# Redesigning a minibinder against Criibacterium thymidylate kinase

The target is thymidylate kinase from Criibacterium.

Target sequence: MGKLYVIESGSDASGKKTQSGLLYKYLLESKQDVKKVEFPNYTSVSATFVKMYLNGEFGEKPEDVDPYVTSTFYALDRYATYKKELQQHYENGGIIIADRYTTSNIVYQAGKYQDVEQKTKFIDWLYDFEFNILHLPKPDLVIYLDVPFEISYELLKKRDEKDDLKAGTSKDIHEQDKAYLKKVYDNAKFVCEKFGWSKVDCTKDGKMLGIDEIHKKILNLMIVK

Starting binder: GSEEFERARRLVRRFVRRANGGESFSDFIERLNLRVRARFSGNPKLREWFRKVKNHLFERGSVDDISDDELDDMLDRLLDEVL

Predicted structure:
């Protein structure tokens, strides 16, 4: 059996895309048999139900679809993608780098529950469904890229300030972004600690670490663990 | 109206720019859909336009290589299909 490495984060400014790319390149140059995948697999028919959900075909509001149902759509995209594109590679000892996985269902769908008992019941069901019923491979390592919320939000704002949009529109968008991003970050951090995901501290003394330094931290997690 | 569509176009453009250089496509789609859905809930033509935009982005599978001109042209063409 191969290896499955999942890259997860609670912030848009974590550099998840850059780091998954660097890890992929490193493994290729090390002559490893490696595939990189992103979930949902939007260009594939496997993501059909996810796309229908995002298009509002089951209701225009997120709350119109129960988190159990929504998570099923995402899980089936993973199942179909695995069976069609990844299973042979993985069973032959290949490495998979996944940008998002079951971990994202926990971050985004479990985060909709305020009650800890309801959240735990949902997560227990999700684990059983994806790993025991669907027989999806469990990650060998879940790498969580941690950028403290205030740092990640300021980086996002800095990119937006290059935009010529009017101030009124900009303020409203920034306020909605902040609230949403904070909620996602807090839940991701909670989940990371609860499930013992391998956290990479992406900052030191309030500043982002360099791209290569973060990459080396990721490599060290894989060697030691 | 026309002003409402112009604001919607600028909003989508902003989200695409934020994705450049750091945000995975799946993170971008999730954030775009969540944020933009609330803004268009009261206008059926805007909802249809936004659905067309999302479908085009799904087919493309990435925003990394989309230039500002390509993006603006796509958003304007899809708007003409709704109006």

All structures here are computed, and every effect comes from comparing predicted interfaces rather than from measurement.

## S26W

With S26W in place, the binder is predicted to fall far short of the baseline, which for now is the starting design. Its S26, in helix 2, hydrogen-bonds to the target's E38, R100 and F39 backbone. Tryptophan removes the hydroxyl and adds considerable bulk, which this version of the binder may be unable to accommodate. No reliable pose emerges.

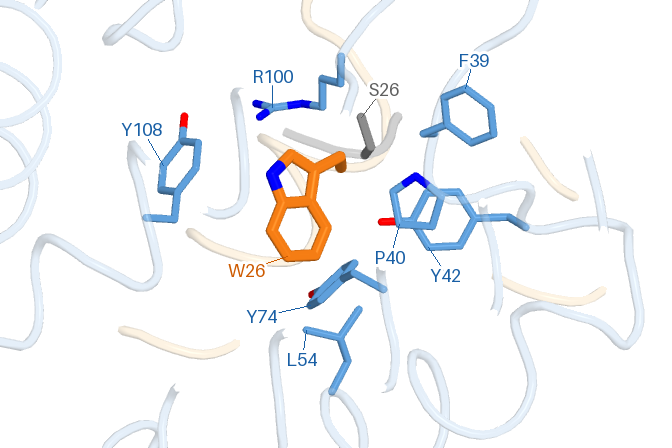
S26W near the target's Y42, Y74, R100 and Y108, with the old side chain gray, the new one orange and target residues blue. Only one of the repeated predictions is pictured each time, with dashes for its possible hydrogen bonds; some don't hold up in repeat predictions, and the text doesn't count them.

## I29A/F58L/D64E

The I29A/F58L/D64E mutant is expected to lose much of its affinity. In the baseline, I29 in helix 2 and F58 in helix 3 share the target's Y42, while loop residue D64 pairs with target K17. Shrinking two hydrophobic side chains could undermine their packing, but the mutant's placement is too uncertain to tell.

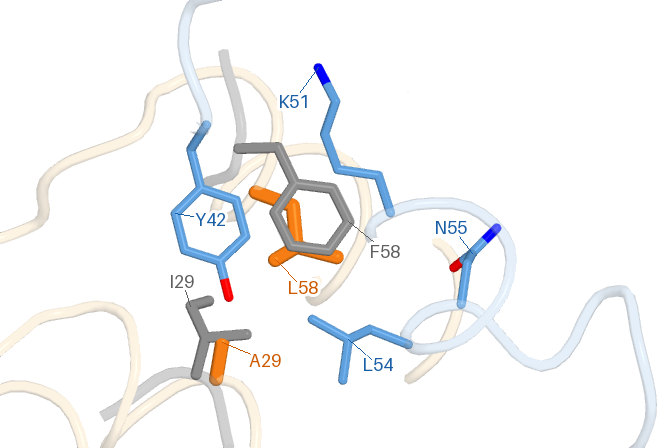
F58L and I29A beside the target's Y42, K51, L54 and N55.

## E30K/R31K/N55P

In this binder, E30K/R31K/N55P sharply reduces predicted binding. Baseline E30 only grazes the target, R31 forms a salt bridge with target D12, and N55 hydrogen-bonds to the target's own N55. Proline may disrupt helix 3, though without a dependable pose the three changes cannot be disentangled.

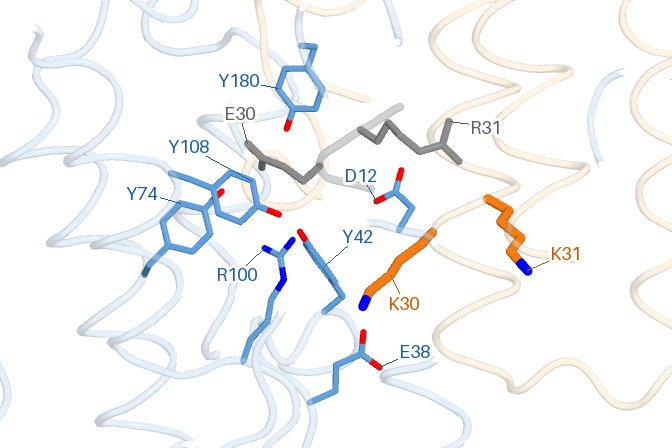
R31K and E30K, overlaid on the baseline's pose, near the target's D12, R100 and Y108.

## R18Y/R35S/K54Y

On evaluation, R18Y/R35S/K54Y is predicted to bind far more weakly than the baseline. The binder gives up two arginines, R18 in helix 1 and R35 in helix 2, that pair with the target's D160 and D177. It also replaces K54, which hydrogen-bonds to the backbone of target L54. Lost charge pairing may contribute, but the model cannot place this mutant with confidence.

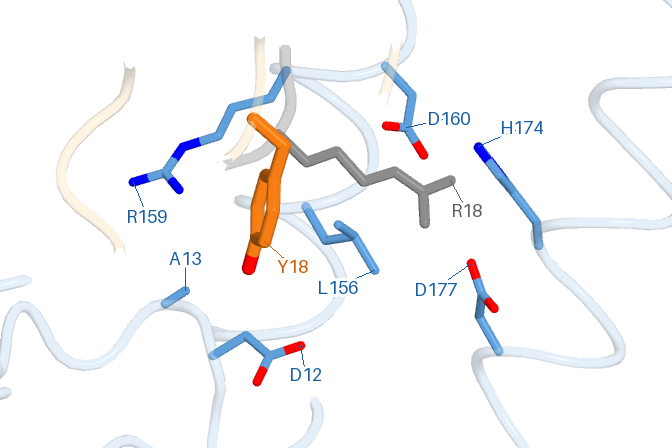
R18Y near the target's L156, R159 and D160.

## E23D/D27I/R51E

The E23D/D27I/R51E mutant probably binds much less strongly, according to the model, and again has no trustworthy pose. Isoleucine cannot keep the salt bridges from the binder's D27 to the target's K16 and R100. R51E reverses a charge beside target N55, while E23D retains an acid where one already sits near target D12.

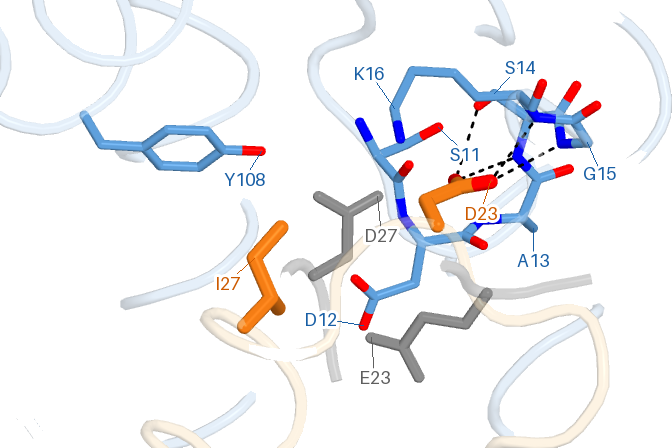
E23D and D27I near the target's D12 and K16.

## F25L

Compared with the baseline, F25L is judged far better in predicted binding. At the start of helix 2, leucine packs against the target's Y42 as phenylalanine does, but the backbone hydrogen bond to target E38 disappears. The binder's S26 shifts its hydrogen bonding from E38 to Y42, and its I29 moves from Y42 to target L54. The smaller side chain seems to let the helix settle more favorably. This mutant becomes the baseline.

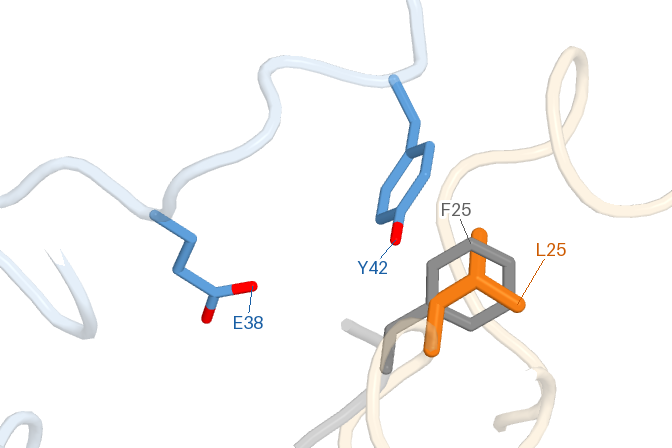
F25L beside the target's E38 and Y42.

## L25F/E30L/N33T

With L25F/E30L/N33T in place, the binder is expected to do much worse than the baseline. The pose shifts, F25 regains its backbone bond to target E38, and S26 loses its bond to target Y42. Positions 30 and 33 exchange hydrogen bonds to the target's Y180 and L54 backbone for packing on Y108 and L54. Undoing F25L is a plausible cause, although the lost polar contacts may also matter.

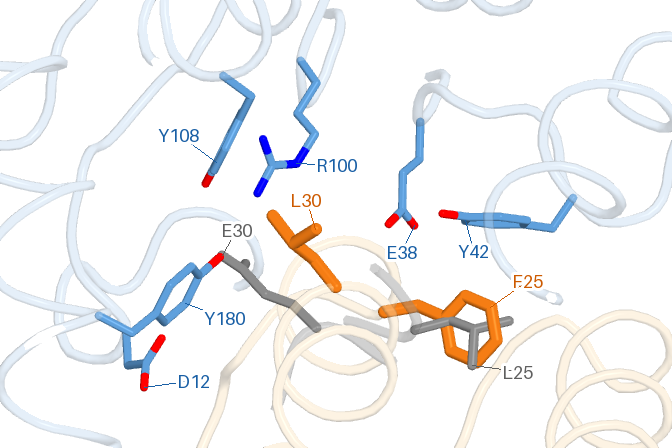
E30L and L25F near the target's E38, Y42, Y108 and Y180.

## S24D/S26W/R39E

The S24D/S26W/R39E mutant is predicted to gain affinity. In the loop before helix 2, D24 forms salt bridges with the target's K16 and R100, despite the nearby acids E38 and D99. W26 reaches beyond serine's contacts to pack against the target's P40, Y74, R100, S104 and Y108, and its backbone bonds to Y42. E39 keeps the arginine's contact with target I173.

The same tryptophan is strongly disfavored in the starting design, so its effect evidently depends on context, perhaps on L25 or D24. All three changes carry forward.

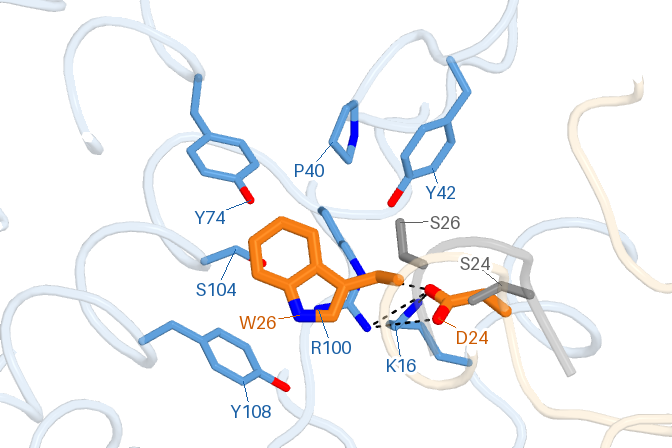
S26W and S24D among the target's K16, Y74, R100 and Y108.

## R18E/L34A/R35T

In this binder, R18E/L34A/R35T leaves predicted binding about the same. The shortened residues 34 and 35 lose steady contact with the target's D164, I173, D177 and Y180. E18 swaps salt bridges to target D160 and D163 for one to R159, and the binder's R14 picks up D160. These new pairings may offset the losses. The baseline stays.

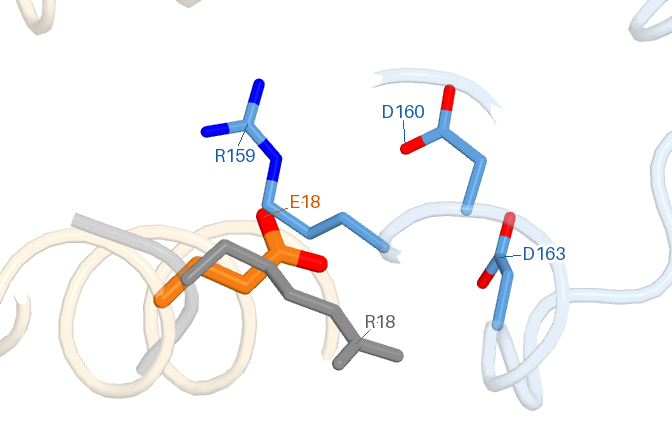
R18E beside the target's R159, D160 and D163.

## N55V/F58Y/D64E

Once evaluated, N55V/F58Y/D64E shows far weaker computed binding than the baseline. Valine cannot maintain the side-chain hydrogen bond to the target's N55. Y58 bonds to that residue instead but loses phenylalanine's packing on target L54, while E64 preserves the salt bridge to K17. The binder's R47 also loses target E60. A poorer fit along helix 3 is a reasonable inference, with no single change isolated.

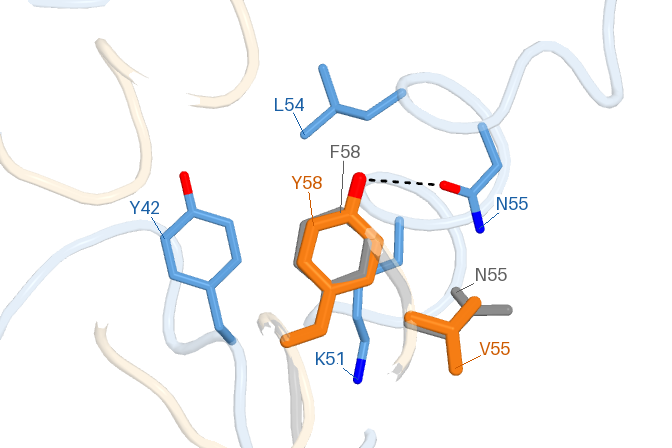
F58Y and N55V facing the target's Y42, K51, L54 and N55.

## R47K

The R47K mutant probably binds about as strongly as the baseline, by prediction. In helix 3, lysine still touches the target's E60 but lacks arginine's salt bridge, suggesting that this pairing contributes little. The change is not adopted on its own.

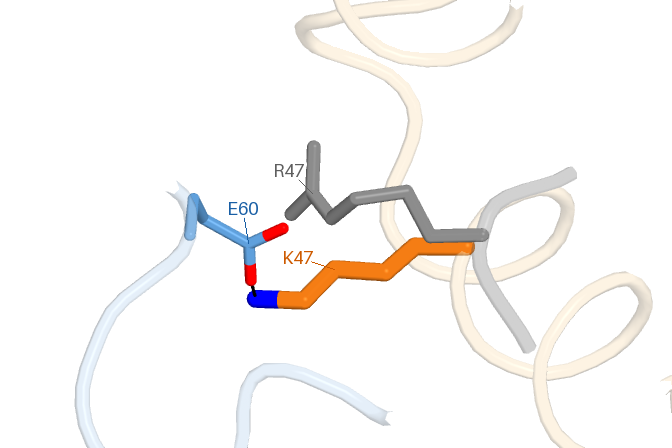
R47K next to the target's E60.

## A19Y

Set against the baseline, A19Y is judged worse in predicted binding. The helix 1 alanine has no persistent target contact, whereas tyrosine hydrogen-bonds to target K17. Meanwhile, the binder's W26 loses its backbone bond to target Y42 and its packing on S104. A new peripheral contact may come at the expense of a more valuable one.

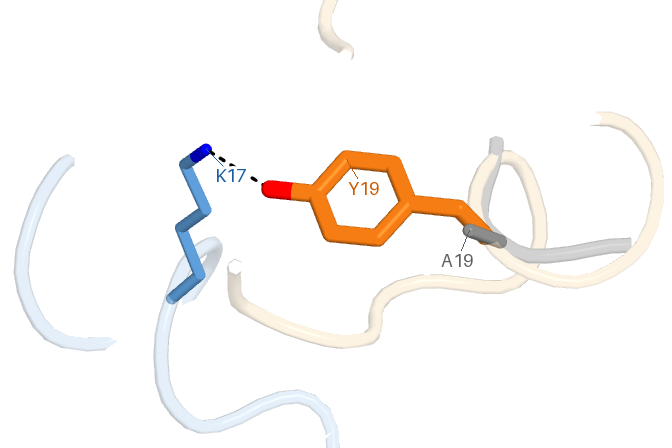
A19Y beside the target's K17.

## W26I

With W26I in place, the binder is predicted to underperform the baseline. Isoleucine keeps the contacts with the target's P40, Y42, Y74 and R100 but no longer reaches S104 or Y108. This single change supports a role for the broad indole ring in filling the pocket.

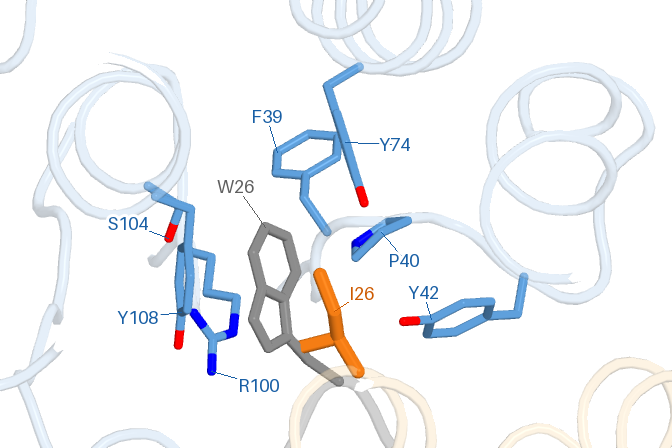
W26I among the target's P40, Y74, R100, S104 and Y108.

## D24Q/E39D/E59D

The D24Q/E39D/E59D mutant is expected to lose substantial affinity. Neutral Q24 hydrogen-bonds to the target's K16 and D99, but the salt bridges to K16 and R100 are gone. The shorter D39 only brushes target I173, and position 59 remains marginal. The binder's W26 also loses target S104, and its R31 loses D12 and D160. The missing charge at 24 is a likely contributor, though not tested alone.

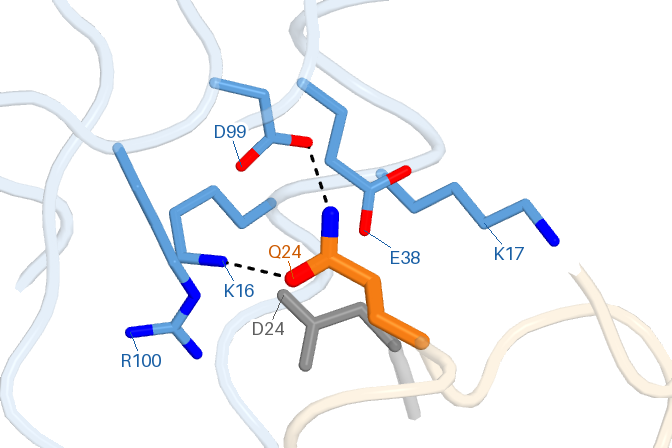
D24Q near the target's K16, D99 and R100.

## S41G/R47K/H56V

In this binder, S41G/R47K/H56V boosts predicted binding. Neither loop position 41 nor helix 3 position 56 contacts the target consistently, before or after, and K47 is almost clear of target E60. The contacts do not explain the gain. Since R47K alone is neutral, the other changes may act through the binder's own conformation. All three enter the baseline.

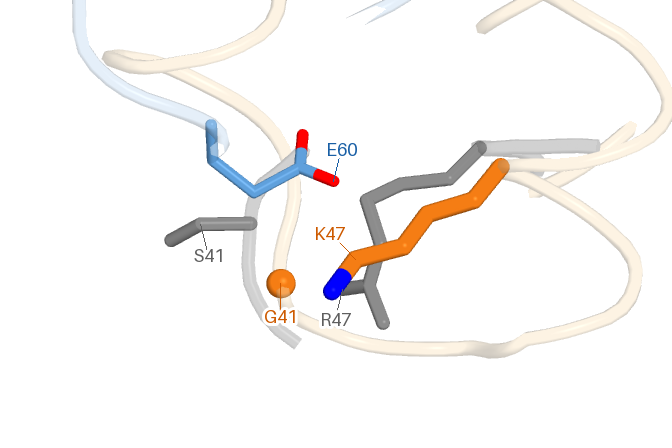
R47K and S41G, shown with the target's E60.

## E39L

When evaluated, E39L is predicted to bind more weakly than the baseline. By now, E39 in helix 2 both packs on the target's I173 and hydrogen-bonds to T169. Leucine preserves only the packing, so the polar tip appears useful.

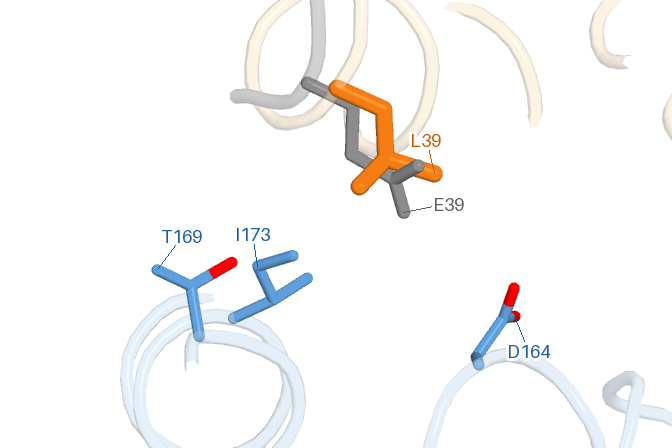
E39L near the target's D164, T169 and I173.

## R18Y/E30V/R31Y

The model suggests that R18Y/E30V/R31Y probably binds less strongly. Both tyrosines find packing, Y18 on the target's L155 and R159 and Y31 on D12, L156 and L181, but the arginines' salt bridges to D12, D160 and D164 vanish. V30 also loses glutamate's contacts with target Y108 and Y180. The added packing apparently cannot repay these combined losses, and the baseline stays.

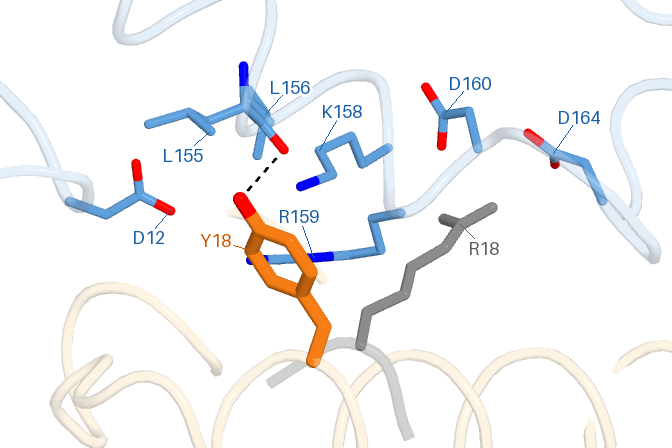
R18Y near the target's L155, R159, D160 and D164.

## The resulting design

The best design carries S24D/F25L/S26W/R39E/S41G/R47K/H56V. It has a confidently modelled interface and is predicted to bind far better than the starting binder.

Final sequence: GSEEFERARRLVRRFVRRANGGEDLWDFIERLNLRVRAEFGGNPKLKEWFRKVKNVLFERGSVDDISDDELDDMLDRLLDEVL

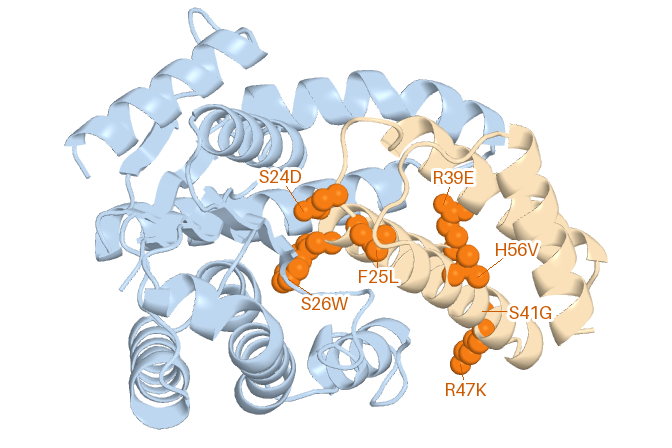
The complete final complex, with the target pale blue, the binder pale orange and side chains that differ from the start as orange spheres.

## What this target wants from a binder

The predictions favor an interface centered on helix 2. Position 25 prefers leucine to phenylalanine against the target's Y42. Position 26 prefers tryptophan to isoleucine in the pocket lined by the target's P40, Y74, R100, S104 and Y108, provided its neighbors suit it. Position 39 does better with glutamate than leucine, reaching both T169 and I173.

Evidence from combined changes, which is less direct, favors aspartate at 24 facing the target's K16 and R100, glutamate at 30 by Y180, and arginine at 31 by D12 and D160. It also supports keeping the binder's N55 and F58 against the target's surface from Y42 to N55. Positions 18, 34, 35 and 47 tolerate at least some substitutions.

The predictions discourage bulk at 19 that disturbs the tryptophan, and trading polar contacts for packing alone. A change is best judged in its current background, by its effect on the whole interface.